# Fitting a nanobody to an aromatic loop on a Brevibacterium casei protein

This site on the glyoxalase/fosfomycin resistance/dioxygenase domain-containing protein from Brevibacterium casei is largely nonpolar. Loops rich in aromatic rings and prolines lie beside strands bearing methionines, and there is no charged side chain to anchor a salt bridge. A binder has to cover an uneven, greasy surface while finding polar partners among backbone groups and a few neutral side chains.

Target sequence: MPVSPHVFISGGQCAAAFERYRDILGGDLTIALAKDAPPEARMPGAPEDSVMHAELDLGDSRIMGADDPTGTGDAMTGVALFYAAPDPEVAKRIFDVLAEGGEVQMPFAPTFWSAGFGACIDQFGVPWMIDTTQEPAPQ

Starting nanobody (VHH): QVQLVESGGGLVQAGGSLRLSCAASGFTIKNNVMYWYRQAPGKEREWVAAIVELFGLTEYADSVKGRFTISRDNAKNTVYLQMNSLKPEDTAVYYCYVYYDDEYWGQGTQVTVSA

Predicted starting complex, target first:
């Protein structure tokens, strides 16, 4: 079984985040809400629409997440979700949409190792690195 | 406007050293991959070195590994190329380069290494 990333999303935004990731990347989204748990298993005080588990199945990989149970949300540092698109135009489009409302760490551009690469933190605080599988042109 | 201005070139004997500088304006070098290229007479421009702060990486062309060191000073918005153990085949115009929203090149600085 492959290793799959699991992220905690702050501010009750996990459902919105994973719906956006599905819209950008495709795949099959599954969301389990607190109200879908048996009453005796529900966390006291958890909102009914709190996401206990989200999973975006991309075929070869998956992304998992949940609403941050602490409600305060620590920054995600030292990690990033990595996604490679088939060509630099597609990769740039994905990067630009993920970066909306967030912070660009490294602008999307051709580099010595990639036909197009960029790094950002999205509006939900999730860090991304977007690459291109098409080989860079000879420099 | 984005500008790159190289300096520090000159004439040096083989085995000597030079340090090139690239002063950048109109953007912040910290978040961008910064490059050195060179072009010898009659040859195509070739990549020499790159520095990537996000990954803490420096990379070099095989022809200069162990002799050249790329570095930067973010406070001065300046990239450097320390060139040691220079050889006559290092003779070229050296260019600073960035892909920011388009390609930007400096005007270059001449390095001439005498035998």
């Amino acid at each position: 079984m492959p290793v799959s990333p699991h992220v905690f999303i702050s501010g009750g935004q996990c459902a919105a985040a994973f719906e956006r990731y599905r819209d950008i990347l495709g795949g099959d989204l599954t969301i389990a809400l607190a109200k879908d748990a048996p009453p005796e298993a529900r966390m006291p005080g958890a909102p009914e629409d709190s996401v206990m588990h989200a999973e975006l199945d991309l075929g070869d990989s998956r992304i998992m997440g949940a609403d941050d149970p602490t409600g305060t949300g620590d920054a995600m540092t030292g990690v990033a979700l990595f996604y490679a698109a088939p060509d630099p135009e597609v990769a740039k489009r994905i990067f630009d949409v993920l970066a909306e409302g967030g912070e660009v760490q490294m602008p999307f551009a051709p580099t010595f190792w990639s036909a197009g690469f960029g790094a950002c933190i999205d509006q939900f605080g999730v860090p991304w690195m977007i690459d291109t599988t098409q080989e860079p042109a000879p420099q | 406007q984005v500008q790159l201005v190289e300096s520090g070139g000159g004439l040096v004997q083989a085995g000597g050293s030079l340090r090139l500088s690239c002063a950048a304006s109109g953007f912040t070098i910290k978040n961008n991959v910064m490059y050195w290229y060179r072009q010898a007479p009659g040859k195509e421009r070739e990549w020499v070195a790159a520095i990537v702060e996000l990954f803490g990486l420096t990379e070099y062309a095989d022809s200069v590994k162990g002799r050249f060191t790329i570095s930067r000073d973010n406070a001065k918005n300046t990239v450097y190329l320390q060139m040691n153990s220079l050889k006559p085949e290092d003779t070229a115009v050296y260019y600073c380069y960035v892909y920011y929203d388009d390609e930007y090149w400096g005007q270059g600085t001449q390095v001439t290494v005498s035998a």

Numbering runs sequentially along each chain and follows no antibody scheme. At the start, binder residues V33, Y35, A50, V52 and E59 gather around target F112, with binder L54, F55 and Y99 covering the surface nearby. All structures and binding effects here are computed, and would have to be confirmed by experiment. Each design is built from, and compared with, the best one so far, called the incumbent.

## N32Y

Changing N32 in CDR1 to tyrosine makes predicted binding stronger. The asparagine only grazes target P107, whereas the tyrosine rests against it. Aromatic rings pair well with the proline ring, which probably accounts for the gain. Y32 is carried forward.

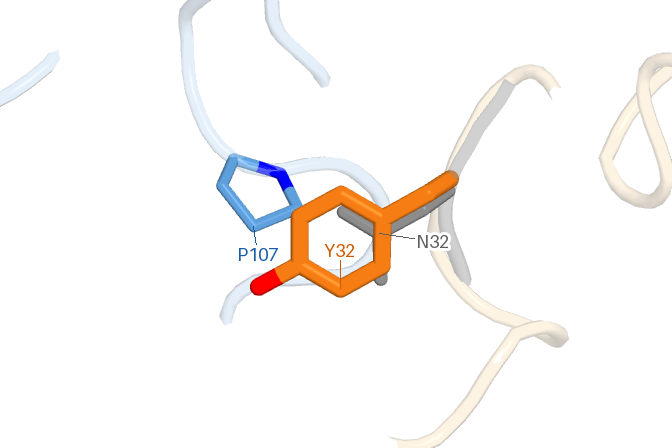
N32Y beside target P107, with the old side chain in gray, the new one in orange and the target in blue. Dashes in these pictures mark polar contacts in a single prediction; some don't hold up in repeat predictions, and the text doesn't count them.

## Y32L and Y35G

Two CDR1 changes, Y32L and Y35G, together bring a large predicted loss. In the incumbent, Y32 covers target P107, while Y35 lies against target F112 and hydrogen-bonds to its backbone. The new design cannot be placed reliably. Glycine has no side chain to do either job, though the leucine may share the blame.

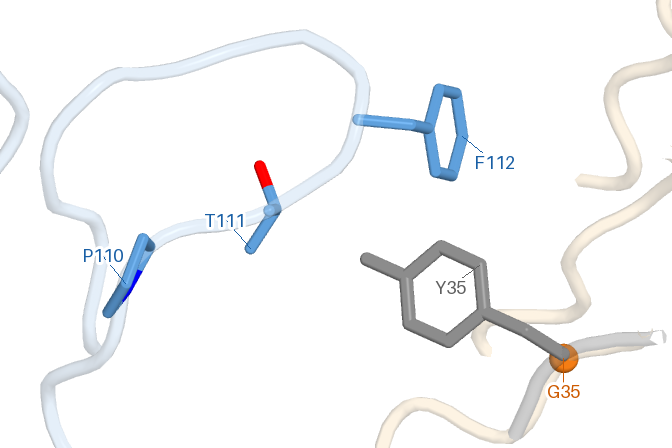
Y35G with target P110, T111 and F112.

## Y35R and F55W

Pairing Y35R with F55W in CDR2 puts the design far behind in the prediction, with no dependable binding mode. Arginine brings a charge to where tyrosine meets target F112, and tryptophan adds bulk where F55 meets target W113, F117 and M129. Either could be disruptive.

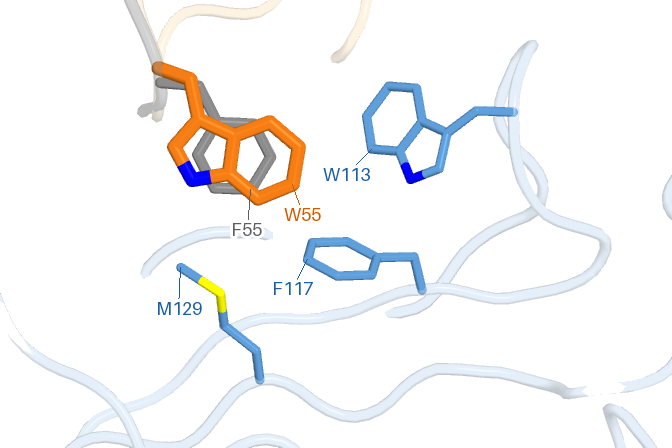
F55W with target W113, F117 and M129.

## F55L

On its own, F55L is expected to hurt badly. The phenylalanine nestles among target W113, F117 and M129, and with leucine no convincing complex emerges. Since leucine is also hydrophobic, this patch of rings and sulfur seems to need the reach or flat face of an aromatic side chain.

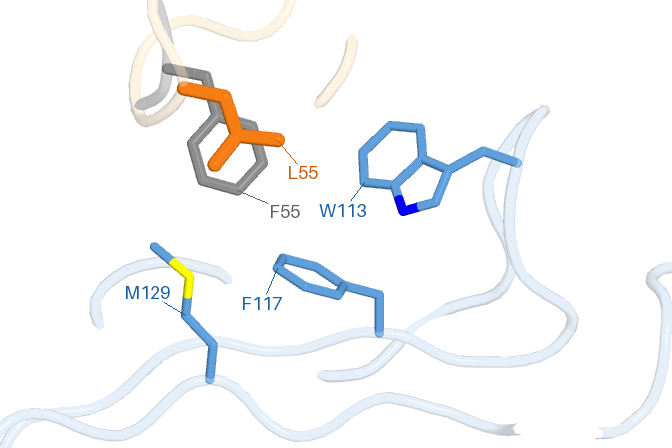
F55L next to target W113, F117 and M129.

## F55A

Predicted binding is also far weaker with F55A. A methyl group is unlikely to span target W113, F117 and M129 as the ring does, and the binder's placement becomes uncertain. Both substitutions point to F55 as an anchor.

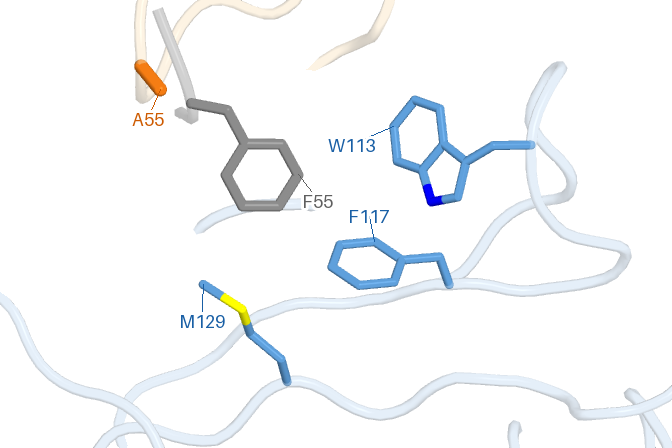
F55A laid onto the incumbent's pose, with target W113, F117 and M129.

## L54F

The modelled interface improves with L54F in CDR2. Leucine touches only target M106, while phenylalanine keeps that contact and extends to Q105, A119 and M129 on the target's strands. The broader side chain plausibly buries surface that leucine leaves open. The incumbent now carries Y32 and F54.

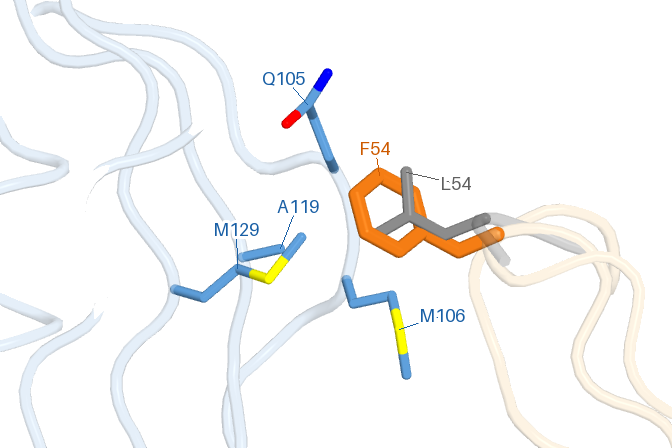
L54F with target Q105, M106, A119 and M129.

## V52S

V52S in CDR2 produces a large predicted loss. Valine sits against target M106, F112 and W113, where strand and loop come together, and the serine design finds no reliable position. A small polar side chain is probably a poor filler for this nonpolar junction.

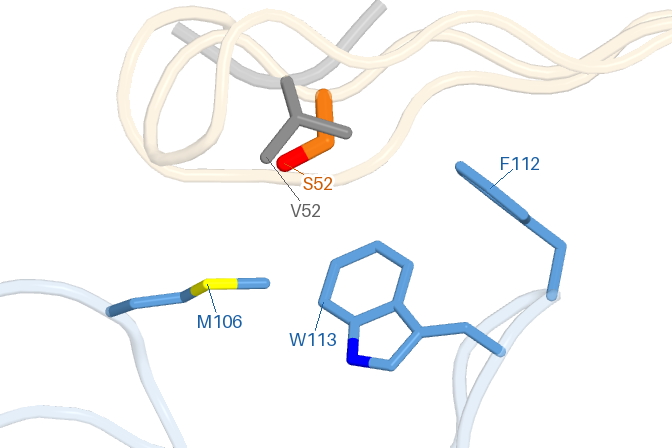
V52S with target M106, F112 and W113.

## V52D

With V52D, the design comes out behind in the prediction. Aspartate still meets target F112 and W113 but loses M106. Elsewhere, binder N31 leaves target Q105, binder V33 reaches target T111, and binder L57 meets target F112 and W113, suggesting a shift from strand toward loop. Both polar replacements fit a preference for a nonpolar residue, but the contacts do not explain why aspartate costs less than serine.

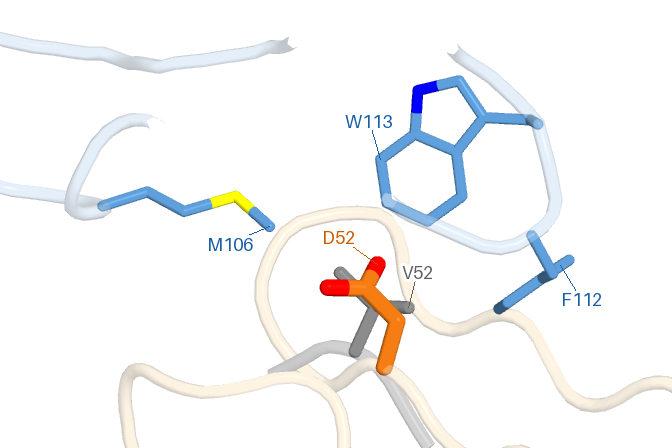
V52D beside target M106, F112 and W113.

## A50I

The modelled interface deteriorates sharply with A50I in CDR2. Isoleucine touches target F112, as alanine does, but binder V33 loses target F112 and W113, and binder Y35 no longer lies against F112. The extra bulk appears to keep the target's ring from settling among its other partners.

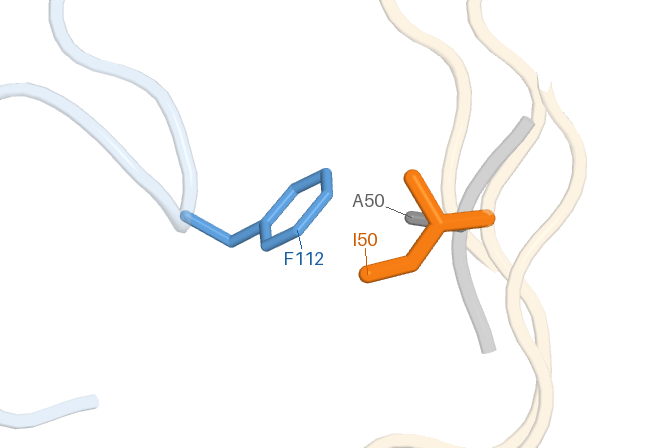
A50I with target F112.

## F55Y and E59D

Together, the CDR2 changes F55Y and E59D make predicted binding much weaker and leave the pose unresolved. Tyrosine adds a hydroxyl to the ring that meets target W113, F117 and M129, while aspartate shortens a side chain that reaches target F112. Burying the hydroxyl or losing that reach could be costly, and this design cannot separate the two.

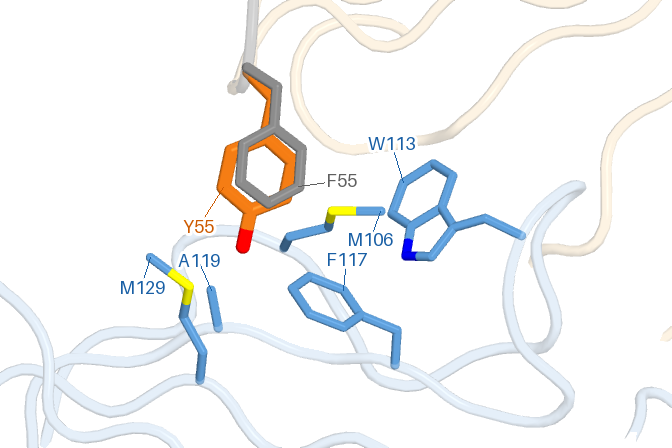
F55Y with target M106, W113, F117, A119 and M129.

## V33W

V33W in CDR1 falls far behind the incumbent in the prediction. Valine fits against target F112 and W113, and the tryptophan design has no trustworthy placement. The target already supplies large rings here, probably leaving no room for another.

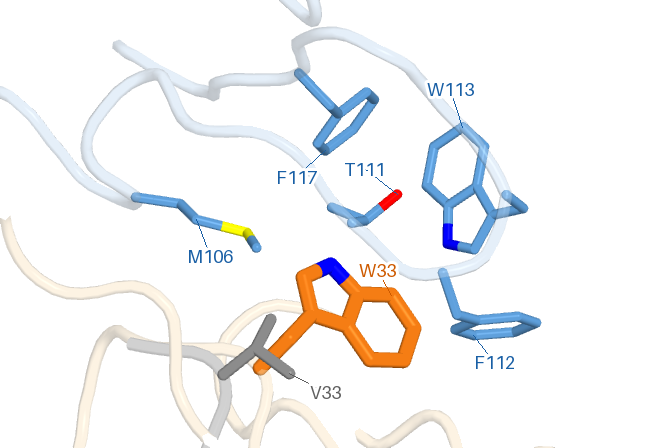
V33W with target M106, T111, F112, W113 and F117.

## Y32W and Y35M

Combining Y32W with Y35M is expected to hurt severely. Tryptophan keeps the contact with target P107. Methionine touches target T111 and F112 but loses the hydrogen bond to the F112 backbone, and binder V33 also parts from F112. These losses cast suspicion on Y35M, although it is not tested alone.

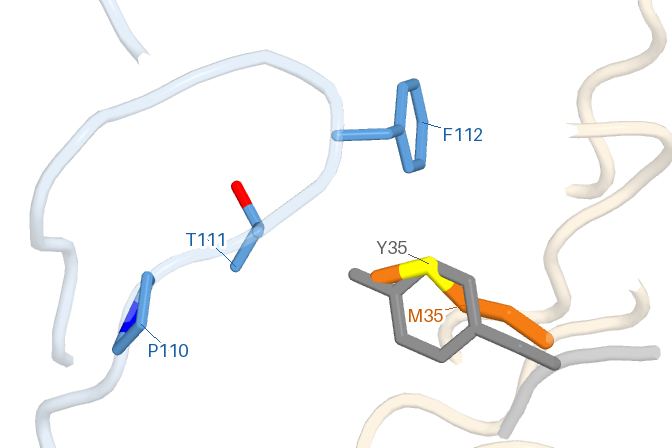
Y35M with target P110, T111 and F112.

## Y35W

Y35W alone causes a large predicted loss, and no credible complex forms. Tryptophan is aromatic and can donate a hydrogen bond, but it is wider than tyrosine and holds its donor elsewhere. Touching target F112 while bonding to its backbone therefore seems to depend on tyrosine's particular geometry.

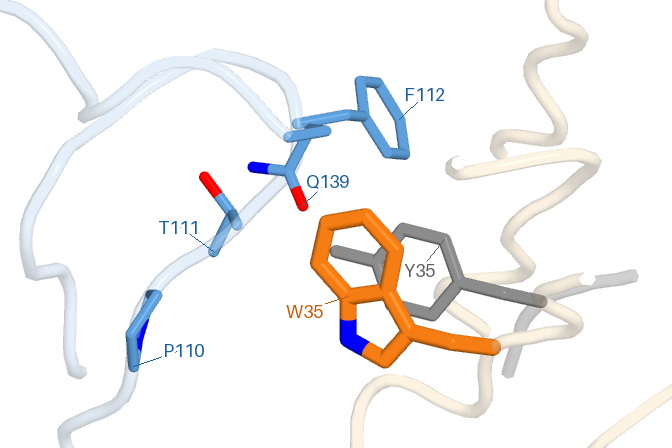
Y35W with target P110, T111, F112 and Q139.

## V33Y

Predicted binding is much weaker with V33Y, and the binding mode is again uncertain. Tyrosine, like tryptophan, is far larger than the valine that adjoins target F112 and W113. The two results suggest a tight limit on size at binder position 33.

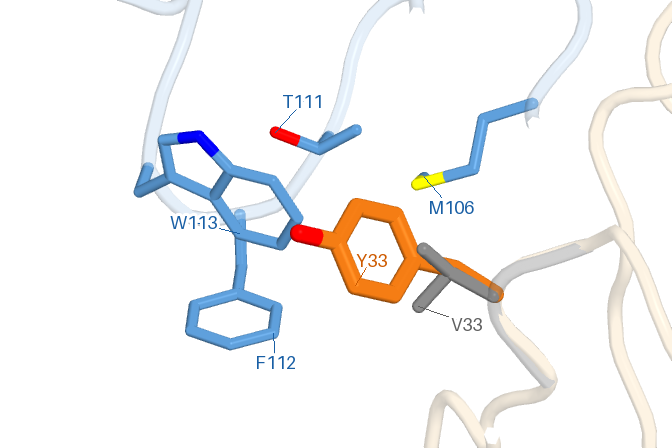
V33Y laid onto the incumbent's pose, with target M106, T111, F112 and W113.

## Y35N and Y99I

A design with Y35N and the CDR3 change Y99I comes out far behind in the prediction and cannot be positioned with confidence. Asparagine may be too short to replace tyrosine at the backbone of target F112. Isoleucine removes the ring that covers target A109 and P110, so both changes could contribute.

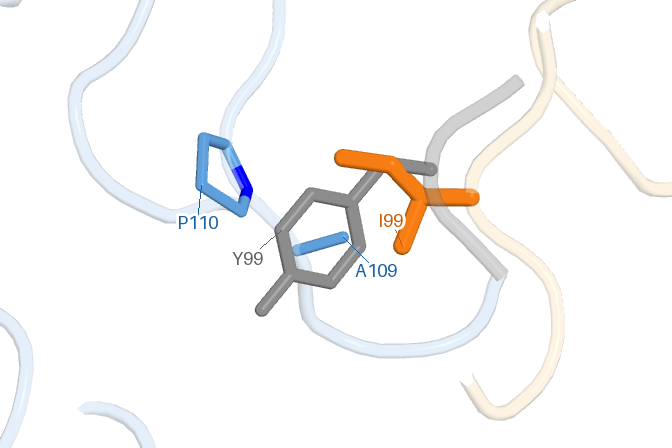
Y99I with target A109 and P110.

## N31Q and Y100V

N31Q in CDR1 and Y100V in CDR3 together yield a predicted gain. Where asparagine touches target Q105, the longer glutamine hydrogen-bonds to the backbone of target V104 and lies against P107. Binder V33 also picks up target T111. Binder position 100 has no lasting target contact before or after, so the new bond is an appealing explanation, but an indirect effect of the valine remains possible. Both changes join the incumbent.

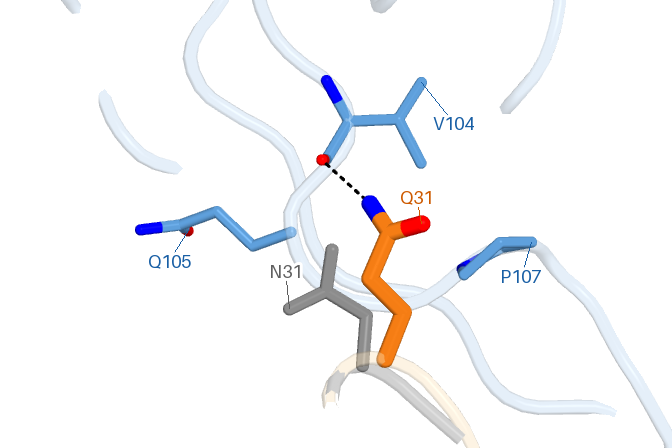
N31Q with target V104, Q105 and P107.

## L57M

L57M in CDR2 leaves predicted binding about the same. Leucine only brushes target F112, whereas methionine settles against both F112 and W113. In the binder framework, W47 gains a contact with target Q139 while Y37 loses its hydrogen bond to that residue. These effects may cancel, and the incumbent keeps L57.

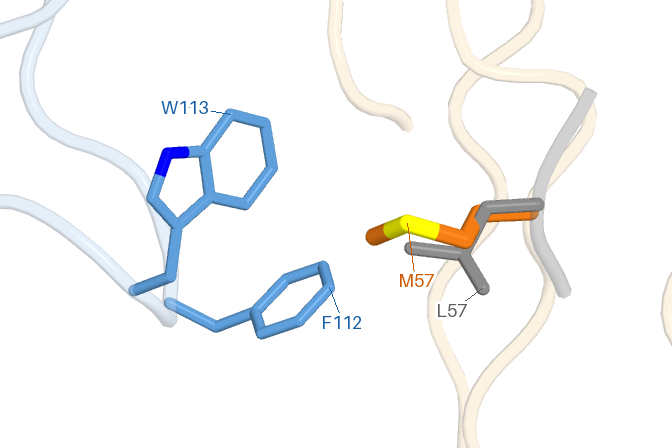
L57M with target F112 and W113.

## Y35T and Y99L

The modelled interface deteriorates with Y35T and Y99L. Threonine makes no persistent target contact, giving up both the packing and the hydrogen bond at target F112. Leucine holds target P110 but loses A109. Both smaller side chains cover less of the loop, which probably explains the loss, though not why it is milder than in the other designs that replace Y35.

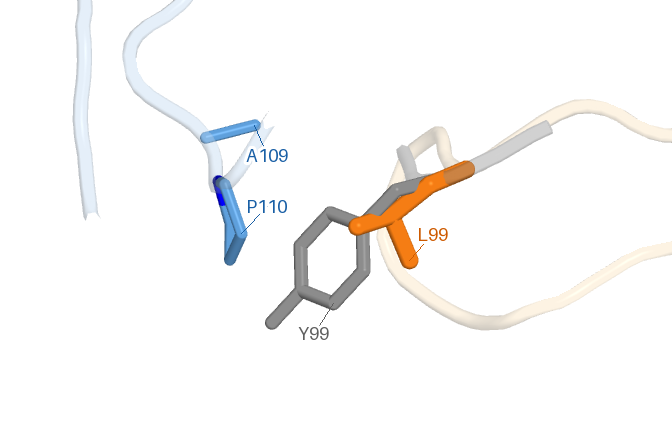
Y99L beside target A109 and P110.

## The final design

The best design carries N31Q, N32Y, L54F and Y100V. Its predicted binding is far stronger than that of the starting nanobody, and its interface is modelled with confidence.

Final sequence: QVQLVESGGGLVQAGGSLRLSCAASGFTIKQYVMYWYRQAPGKEREWVAAIVEFFGLTEYADSVKGRFTISRDNAKNTVYLQMNSLKPEDTAVYYCYVYVDDEYWGQGTQVTVSA

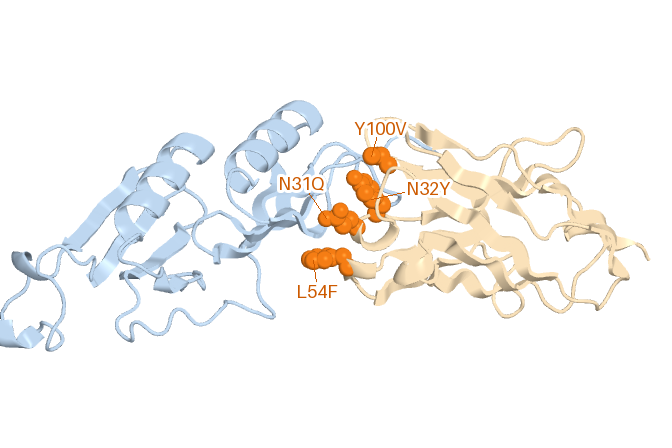
The whole final complex, with the target in pale blue, the binder in pale orange and the side chains that differ from the start as orange spheres.

## What this target wants from a binder

The predictions favor a close-fitting cradle for target F112 and W113, lined by compact nonpolar side chains at binder V33, A50 and V52. Beside it, they favor binder Y35, which both touches target F112 and bonds to its backbone, and binder F55, whose ring meets target W113, F117 and M129.

The predicted gains come from around that core. Binder F54 spreads across the target's strands, and binder Y32 covers target P107. Binder Q31 reaches the backbone of target V104, although its benefit is seen only together with Y100V. Binder Y99, over target A109 and P110, and binder E59, beside target F112, are reasonable to keep, but neither is changed in isolation.

The predictions argue against bulk at binder positions 33 and 50, polar side chains at 52, smaller aliphatic ones at 55, and replacing the tyrosine at 35. Added contact is not always a gain, as L57M shows. They favor extending coverage at the edges while preserving the fit around the target's aromatic loop.